# Antibody edits against a UBP-type zinc finger protein

The target is a UBP-type zinc finger domain-containing protein from Actinomycetes.

Target sequence: MAAAVSPNGSAPRCDHLDGLSPVPPRSDGCHSCQELGAGWVALLVCESCGWVACSDDSPNQHAKAHYEETDHPIARALEQGTRPRWCYVHRRPV

Starting antibody Fv, numbered sequentially along each chain: VH: EVQLLESGGGLVQPGGSLRLSCAASGFKRFRHAASWVRQAPGKGLELVSDIQSKSYKYATYYSDSVKDRFTISRDDSKNTLYLQMNSLRAEDTAVYYCTVYHEYEKDYWGQGTLVTVSS VL: DIQLTQSPSSLSASVGDRVTITCRASQSLGPNLAKLLHWYQQKPGKAPKLLIYRASDLKSGVPSRFSGSGSGTDFTLTISSLQPEDFATYYCQHRFKNKRTFGGGTKVEIK

Here is the predicted structure of the unmutated complex.
Amino acid sequence: MAAAVSPNGSAPRCDHLDGLSPVPPRSDGCHSCQELGAGWVALLVCESCGWVACSDDSPNQHAKAHYEETDHPIARALEQGTRPRWCYVHRRPV
Amino acid sequence: EVQLLESGGGLVQPGGSLRLSCAASGFKRFRHAASWVRQAPGKGLELVSDIQSKSYKYATYYSDSVKDRFTISRDDSKNTLYLQMNSLRAEDTAVYYCTVYHEYEKDYWGQGTLVTVSS
Amino acid sequence: DIQLTQSPSSLSASVGDRVTITCRASQSLGPNLAKLLHWYQQKPGKAPKLLIYRASDLKSGVPSRFSGSGSGTDFTLTISSLQPEDFATYYCQHRFKNKRTFGGGTKVEIK
């Protein structure tokens, strides 16, 4: 039973979710990619500020760069609304 | 808060050299693209040079008017941007602004430093 | 490379007037590239300040009398009711692949 529990179901509580309020996305594309003339695989939205950036499986990984710059830990997929979310500190869905 | 402070401007003769510095403060991590933008007296704004962050291997761009004479560089450990200006000409006379951009609306400018190239 | 041509180069207006400034790109910008067009205000002796980003989005703290619009080759900055603090020079700017291109500027003067 314990071995079948997903990391999210058995993981300690993610306190990086505390105090977050819904934030609208600030664009419909990855602005940094648009400035480079580059494409993306998927888009993430920063839950702290609404920054929209390309996903970690994209060539430029601008969402990860945003985390590294700002320490804003939580992102969500643009096309899936508010869930599932990703925590860059815990490196897992939350 | 973010502040940018240019220094190193002054009077120099044609053919001379000058090095501008821009000290950046108020960034948690200085990982932004940065530019030098100049404005000749009574004229519009002109990009001089741009340098990307470490994540983009510090890729650089120079306008044709300064290419091969000016060199942009940065030292992230000191949060400082530089512009080395060689073979200066009268048309390089301008106020030189250091500017850093970050996210959509976060665009920061220094107060500018005057460079006068006159014989 | 994209060149930006602003018109008019200068204008005179009174407080309360509606002012429209035009920025024309040398080639048509598709929807993604149009979002890389920005507007700046510069007062004498001061650094430029961002007013409008992504063609139409107001920077935080910018009064709602400022608006931006446009697509393709033609972009506009509108001040719906000019105020004394709005007398300045306005620049459009496009930023793509490390290149920042500025329009020639439009000086808005007191009539």

All structures and effects on binding come from computation, and none has been measured by experiment.

## CDR-H3 and the loops around it

Trial 1 makes heavy Glu103Phe/light Leu36Ser in the starting design, the first baseline. Heavy Glu103 lies against target Trp51 and His66 and hydrogen-bonds to the histidine, while light Leu36 touches target Gln34 and Glu35. What these edits do to predicted binding is weaken it, so the baseline stays. The variant has no reliable pose. Phenylalanine cannot make the glutamate's hydrogen bond and serine offers less packing surface, so either edit could be responsible.

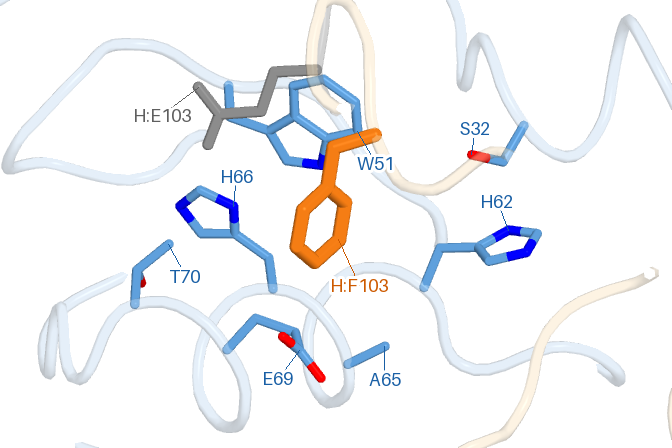
Heavy Glu103Phe near target Trp51 and His66, with the old side chain gray, the new one orange and target residues blue. Dashes in these pictures mark polar contacts in a single prediction; only those that persist from model to model count as bonds in the text.

Trial 2 tries light Leu36Asn/Arg95Ile. The leucine rests on target Gln34 and Glu35, and the arginine forms a salt bridge with that same glutamate. Relative to the baseline, the variant reduces computed binding and is dropped. Its contacts are uncertain, but isoleucine cannot supply the charge that pairs with target Glu35, which may contribute.

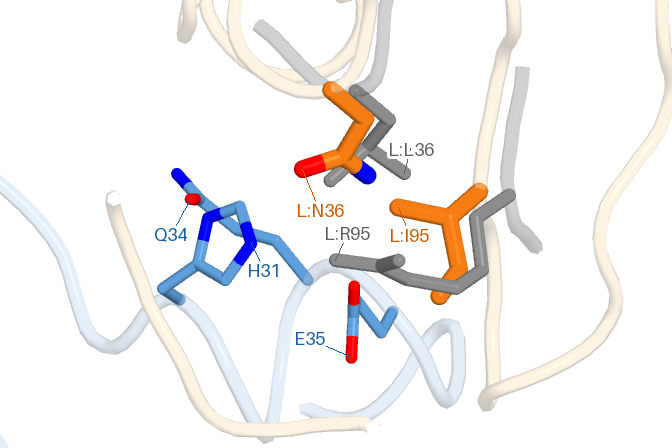
Light Leu36Asn/Arg95Ile, overlaid on the baseline pose, beside target His31, Gln34 and Glu35.

Trial 3 makes heavy His102Arg/Glu105Asp. The histidine contacts target Glu69, and the glutamate pairs with target Arg26. The takeaway is that predicted binding deteriorates, and neither edit is kept. An arginine near target Glu69 looks complementary on paper, but no dependable pose emerges to show which edit costs more.

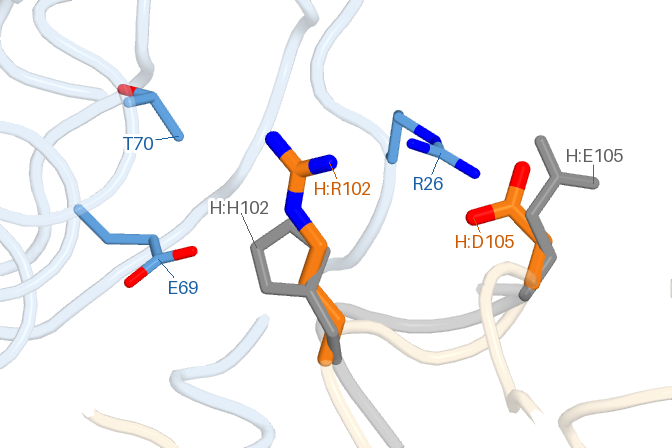
Heavy His102Arg/Glu105Asp, overlaid on the baseline pose, with target Arg26, Glu69 and Thr70.

Trial 4 tests heavy Arg31Gly/Glu103Asp. The arginine makes a salt bridge to target Glu68, and the glutamate meets target Trp51 and His66. The pair's modelled effect is to weaken binding, leaving the baseline unchanged. The antibody cannot be placed with confidence. Glycine gives up the salt bridge, and aspartate, although still acidic, may be too short to reach target His66.

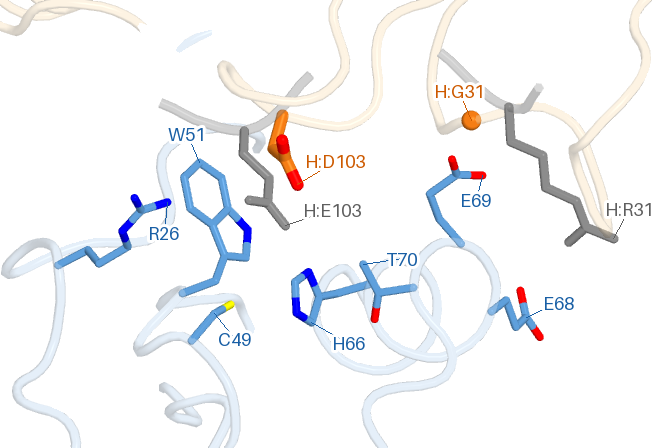
Heavy Arg31Gly/Glu103Asp with target Trp51, His66 and Glu68.

## The light-chain side of the site and nearby heavy loops

Trial 5 combines heavy His32Met/light Arg54Tyr. Heavy His32 touches target Glu69, while light Arg54 lies against target His31 and hydrogen-bonds to it and to target Gln34. What this variant does to predicted binding is improve it, and it becomes the baseline.

The pose shifts. Heavy Met32 has no lasting target contact, whereas light Tyr54 nestles against target His31, Glu35 and Trp51 and hydrogen-bonds to the glutamate. Heavy Glu103 gains contact with target His62, and heavy Tyr104 moves from target Arg26 and Ser27 toward target Cys49 and His66. A ring with a hydroxyl plausibly suits the mixed aromatic and acidic patch facing light position 54, though the gain cannot be assigned to one edit.

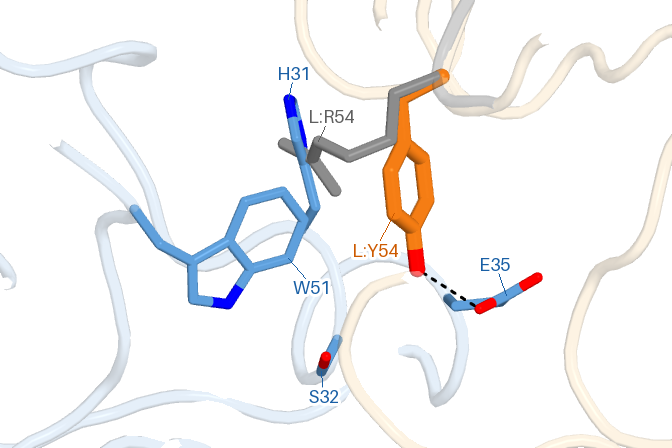
Light Arg54Tyr, with the old binder overlaid on the new pose, among target His31, Glu35 and Trp51.

Trial 6 makes light Lys35Thr/Tyr54Phe. The lysine has no steady partner on the target, and the tyrosine sits on target His31, Glu35 and Trp51. The upshot is that computed binding deteriorates sharply, so the baseline stands. No trustworthy pose results. Losing the hydroxyl that bonds to target Glu35 is a likely cost, although the threonine could also disturb CDR-L1.

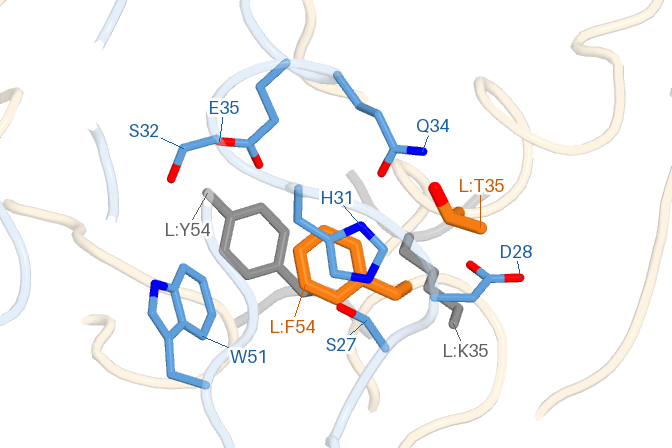
Light Lys35Thr/Tyr54Phe near target His31, Gln34, Glu35 and Trp51.

Trial 7 tries light Leu36Ile/Lys97Glu. Light Leu36 touches target Glu35, while light Lys97 shares a backbone-to-backbone hydrogen bond with that residue and leans on target Leu36. These edits are predicted to weaken binding greatly and are discarded. The new contacts are unresolved. A backbone bond does not itself require lysine, so repulsion between the new acid and target Glu35 is a more plausible concern.

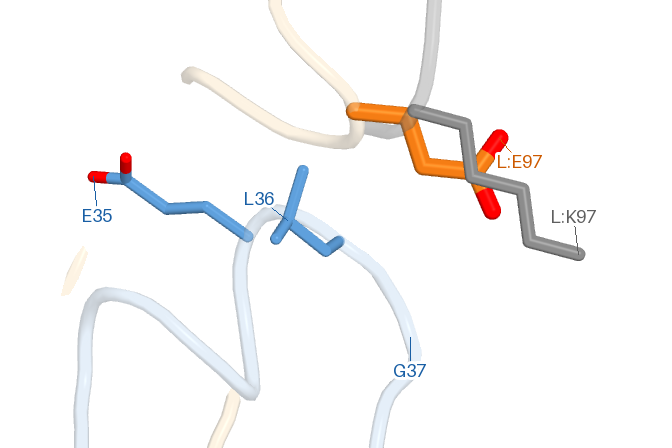
Light Lys97Glu beside target Glu35, Leu36 and Gly37.

Trial 8 tests heavy Lys28Arg/His102Arg. The lysine forms a salt bridge with target Asp71, and the histidine rests on target Glu69. Compared with the baseline, the variant greatly reduces modelled binding and is set aside. It yields no reliable pose. Since heavy Lys28Arg preserves its charge, suspicion falls on heavy His102Arg, shared with trial 3, without proof.

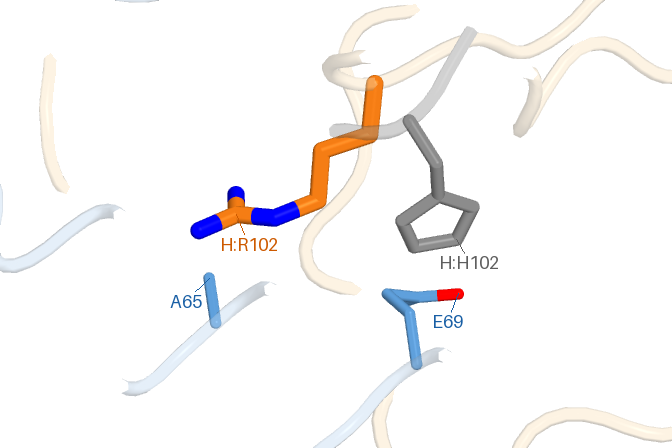
Heavy His102Arg, overlaid on the baseline pose, near target Ala65 and Glu69.

Trial 9 makes heavy Tyr104Leu/light Leu36Trp. Heavy Tyr104 lies across target Cys49, Trp51, His66 and Thr70, and light Leu36 meets target Glu35. The takeaway here is a steep fall in predicted binding, and the baseline is retained. Without a settled pose the cause is conjecture: leucine may cover the tyrosine's broad patch poorly, and tryptophan may crowd the light-chain contact.

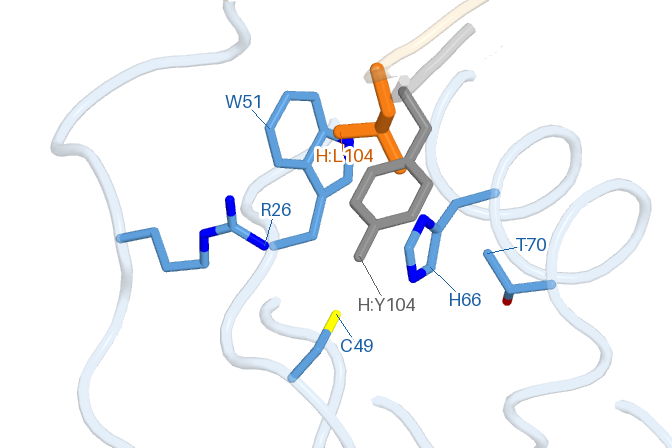
Heavy Tyr104Leu, overlaid on the baseline pose, with target Cys49, Trp51, His66 and Thr70.

Trial 10 pairs light Lys35Ser/Lys97Glu. The first lysine makes no persistent target contact, while the second engages the backbone of target Glu35 and touches target Leu36. What the pair does to computed binding is weaken it severely, so it is dropped. The pose is again uncertain. The result fits the charge repulsion proposed in trial 7, but light Lys35 is also replaced in trial 6 and may matter indirectly.

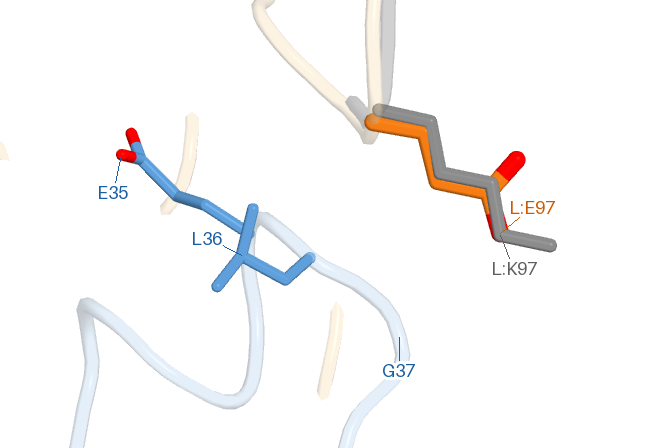
Light Lys97Glu with target Glu35, Leu36 and Gly37.

## Around target Trp51, His66 and Glu69

Trial 11 makes heavy His102Phe/light Tyr53Gly. Heavy His102 touches target Glu69. Light Tyr53, a framework residue, hydrogen-bonds to target Arg26 and lies against target Trp51. Relative to the baseline, this variant improves predicted binding, and both edits carry forward.

Heavy Phe102 contacts target His66 as well as target Glu69, while light Gly53 has no steady target contact. Heavy Glu103 leaves target His62 and gains hydrogen bonds to target Trp51 and His66. Heavy Arg29 loses a salt bridge to target Glu68, and heavy Tyr56 a hydrogen bond to target Asn60. The phenyl ring may seat CDR-H3 better on the target helix, or removing the tyrosine may give that loop room to settle.

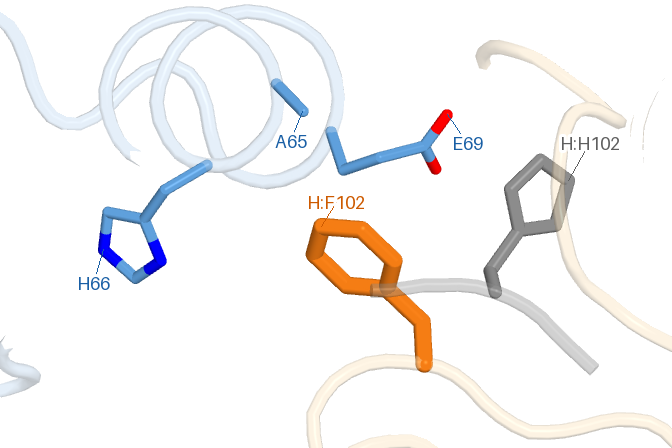
Heavy His102Phe beside target Ala65, His66 and Glu69.

Trial 12 tries heavy Glu103Asn/light Phe96Tyr. The glutamate hydrogen-bonds to target Trp51 and His66, and the phenylalanine covers target Glu35 and Gly37. In short, modelled binding deteriorates badly, and the baseline stays.

In a shifted pose, heavy Asn103 bonds to target Glu69 and light Tyr96 rests on target Gln34. Heavy Phe102 loses its hold on target His66 and Glu69. New heavy-chain contacts with target Glu35, Leu36 and Ala38 apparently fail to compensate, suggesting that the seating of CDR-H3 matters more.

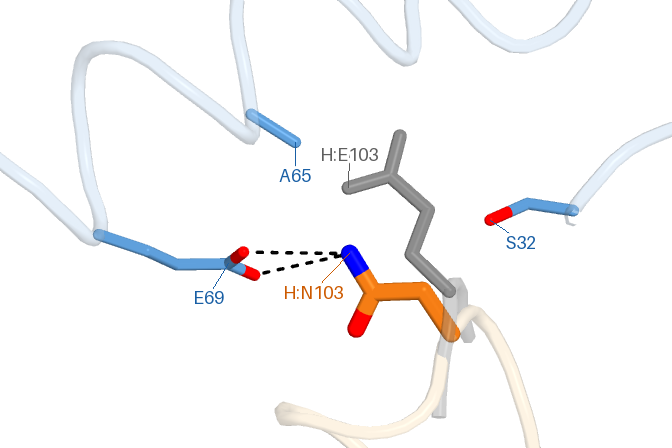
Heavy Glu103Asn, with the old binder overlaid on the new pose, near target Ser32, Ala65 and Glu69.

Trial 13 tests heavy Phe102Arg/light Tyr54Arg. The phenylalanine lies on target His66 and Glu69, and the tyrosine engages target His31, Glu35 and Trp51. The expected effect on binding is to weaken it greatly, so both rings stay. No credible pose is found. Both sites seem to prefer aromatic packing to a flexible positive side chain, despite the nearby target glutamates.

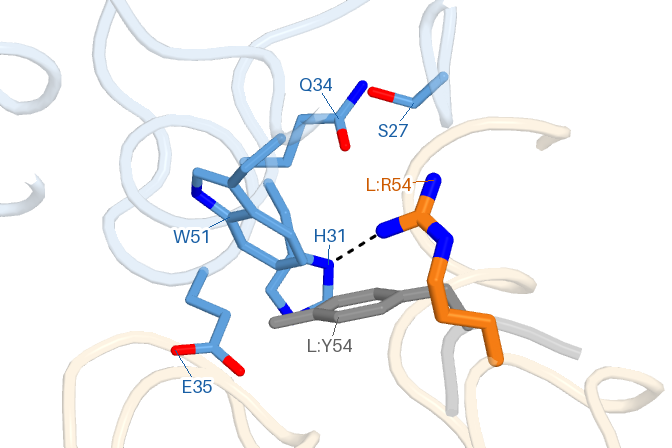
Light Tyr54Arg among target His31, Gln34, Glu35 and Trp51.

Trial 14 makes heavy Glu103Trp/Lys106Gln. The glutamate bonds to target Trp51 and His66, and the lysine touches target Glu69. Against the baseline, the variant reduces computed binding by a wide margin and is not kept.

Heavy Trp103 lies instead against target Ser32, His62 and Ala65, and heavy Gln106 makes no lasting target contact. Heavy Phe102 loses target His66, and heavy Tyr104 loses a hydrogen bond to target Arg26. The bulky ring probably cannot substitute for the glutamate's polar interactions, even with some contacts gained elsewhere.

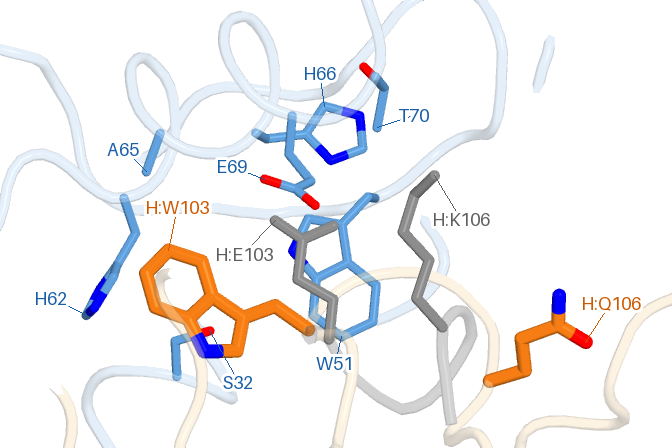
Heavy Glu103Trp/Lys106Gln with target Ser32, Trp51, His62, His66 and Glu69.

## Around target Gln34 to Gly37

Trial 15 combines heavy Gln52Phe/light Leu36His. The glutamine has no stable target contact, and the leucine sits against target Gln34 and Glu35. The takeaway is much poorer predicted binding, so the baseline holds. Heavy Phe52 reaches target Leu36, while light His36 touches target His31, Gln34 and Glu35 and hydrogen-bonds to the latter two. These added contacts do not explain the loss.

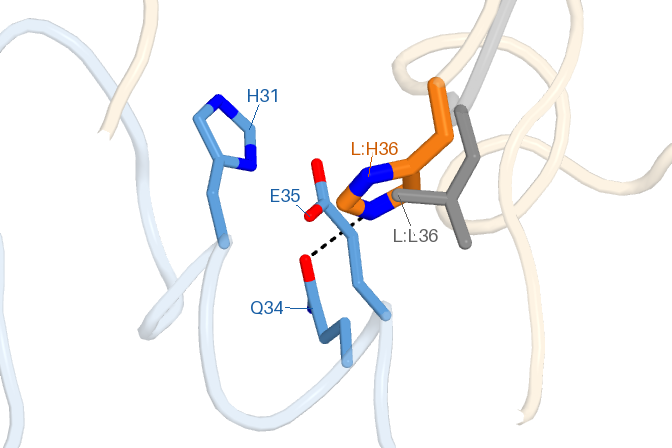
Light Leu36His beside target His31, Gln34 and Glu35.

Trial 16 tries heavy Arg29Asn/light Phe96Lys. The arginine bonds to the backbone of target Glu68 and pairs with target Asp71, while the phenylalanine covers target Glu35 and Gly37. What these edits do to modelled binding is weaken it greatly, and they are dropped. Heavy Asn29 only grazes target Glu68 and Glu69, and light Lys96 merely brushes target Gln34, Glu35 and Gly37. Asparagine likely lacks the reach and charge, and lysine the flat face that suits a surface glycine.

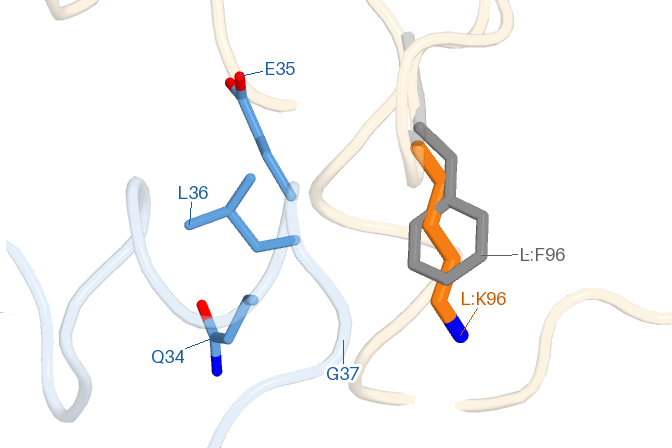
Light Phe96Lys near target Gln34, Glu35, Leu36 and Gly37.

Trial 17 makes heavy Glu103Arg/light Phe96Trp. The glutamate engages target Trp51 and His66, and the phenylalanine rests on target Glu35 and Gly37. The variant leaves predicted binding far below that of the baseline, which stands. Its placement is unresolved. Arginine cannot accept hydrogen bonds as glutamate does, and tryptophan may be too large for the phenylalanine's site.

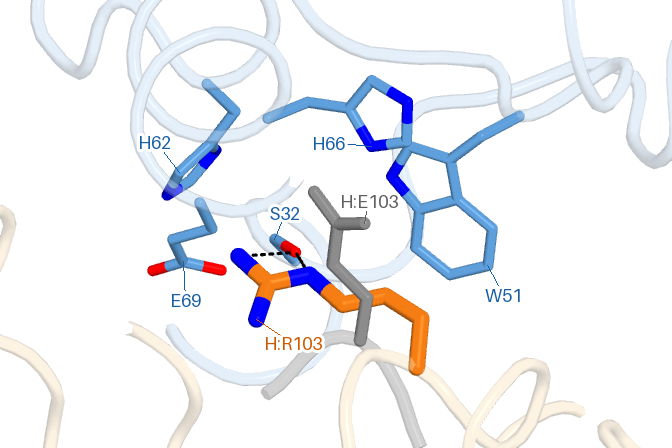
Heavy Glu103Arg with target Trp51, His62, His66 and Glu69.

## Around target Arg26

Trial 18 tests heavy Ala33Pro/Glu105Asp. The alanine has no steady target contact, while the glutamate lies against target Arg26 in a salt bridge. The upshot is that computed binding improves, making this the baseline.

Neither new residue keeps a lasting contact with the target. Light Asp57 now packs against target Arg26, and heavy Tyr56 regains its hydrogen bond to target Asn60. The contacts explain the gain only in part: proline may stiffen CDR-H1, and the shorter acid may leave target Arg26 to the light chain. Heavy Glu105Asp also appears in the weaker variant of trial 3, so it cannot be assumed to help alone.

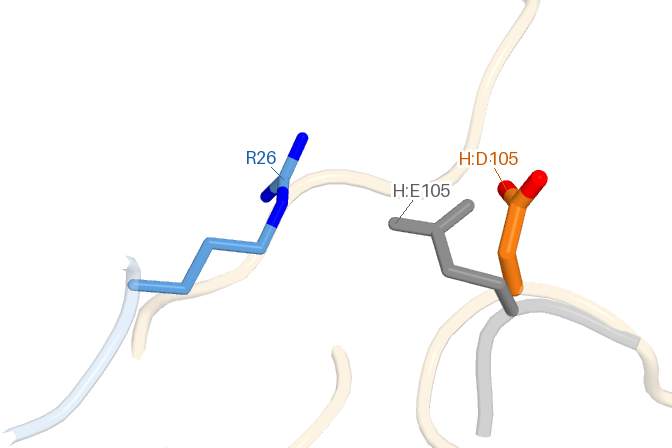
Heavy Glu105Asp beside target Arg26.

## The whole interface

The best design comes from trial 18 and is predicted to bind far better than the start, with moderate confidence in its modelled interface. It carries heavy His32Met/Ala33Pro/His102Phe/Glu105Asp and light Tyr53Gly/Arg54Tyr.

Final sequence: VH: EVQLLESGGGLVQPGGSLRLSCAASGFKRFRMPASWVRQAPGKGLELVSDIQSKSYKYATYYSDSVKDRFTISRDDSKNTLYLQMNSLRAEDTAVYYCTVYFEYDKDYWGQGTLVTVSS VL: DIQLTQSPSSLSASVGDRVTITCRASQSLGPNLAKLLHWYQQKPGKAPKLLIGYASDLKSGVPSRFSGSGSGTDFTLTISSLQPEDFATYYCQHRFKNKRTFGGGTKVEIK

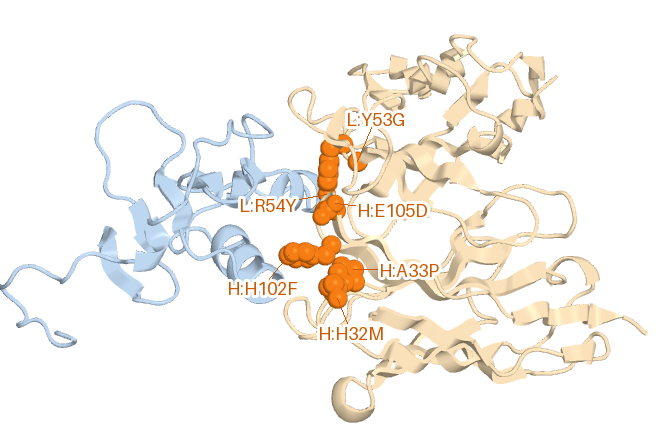
The final complex, with the target pale blue, the binder pale orange and side chains that differ from the start as orange spheres.

At the center of the site, the predictions favor aromatic rings around a well-placed acid. Heavy Phe102 covers target His66 and Glu69, heavy Glu103 bonds to target Trp51 and His66, and heavy Tyr104 meets target Arg26 and Trp51.

Around target Glu35, they favor a ring with a hydroxyl at light Tyr54, a positive charge at light Arg95, nonpolar packing from light Leu36 and Phe96, and the backbone bond of light Lys97. At the rim, the favored design pairs heavy Lys28 with target Asp71, heavy Arg31 with target Glu68, and light Asp57 with target Arg26. Heavy Arg29 reaches the backbone of target Glu68, and heavy Tyr56 bonds to target Asn60 and His62.

The predictions disfavor arginine at heavy 102 or light 54, an acid at light 97, and every tested replacement of heavy Glu103, light Leu36 or light Phe96. Because all edits come in pairs, these single-position preferences remain inferences. On this target, an opposite charge or an extra contact does not by itself improve predicted binding, and the shape of the side chain appears to matter as well.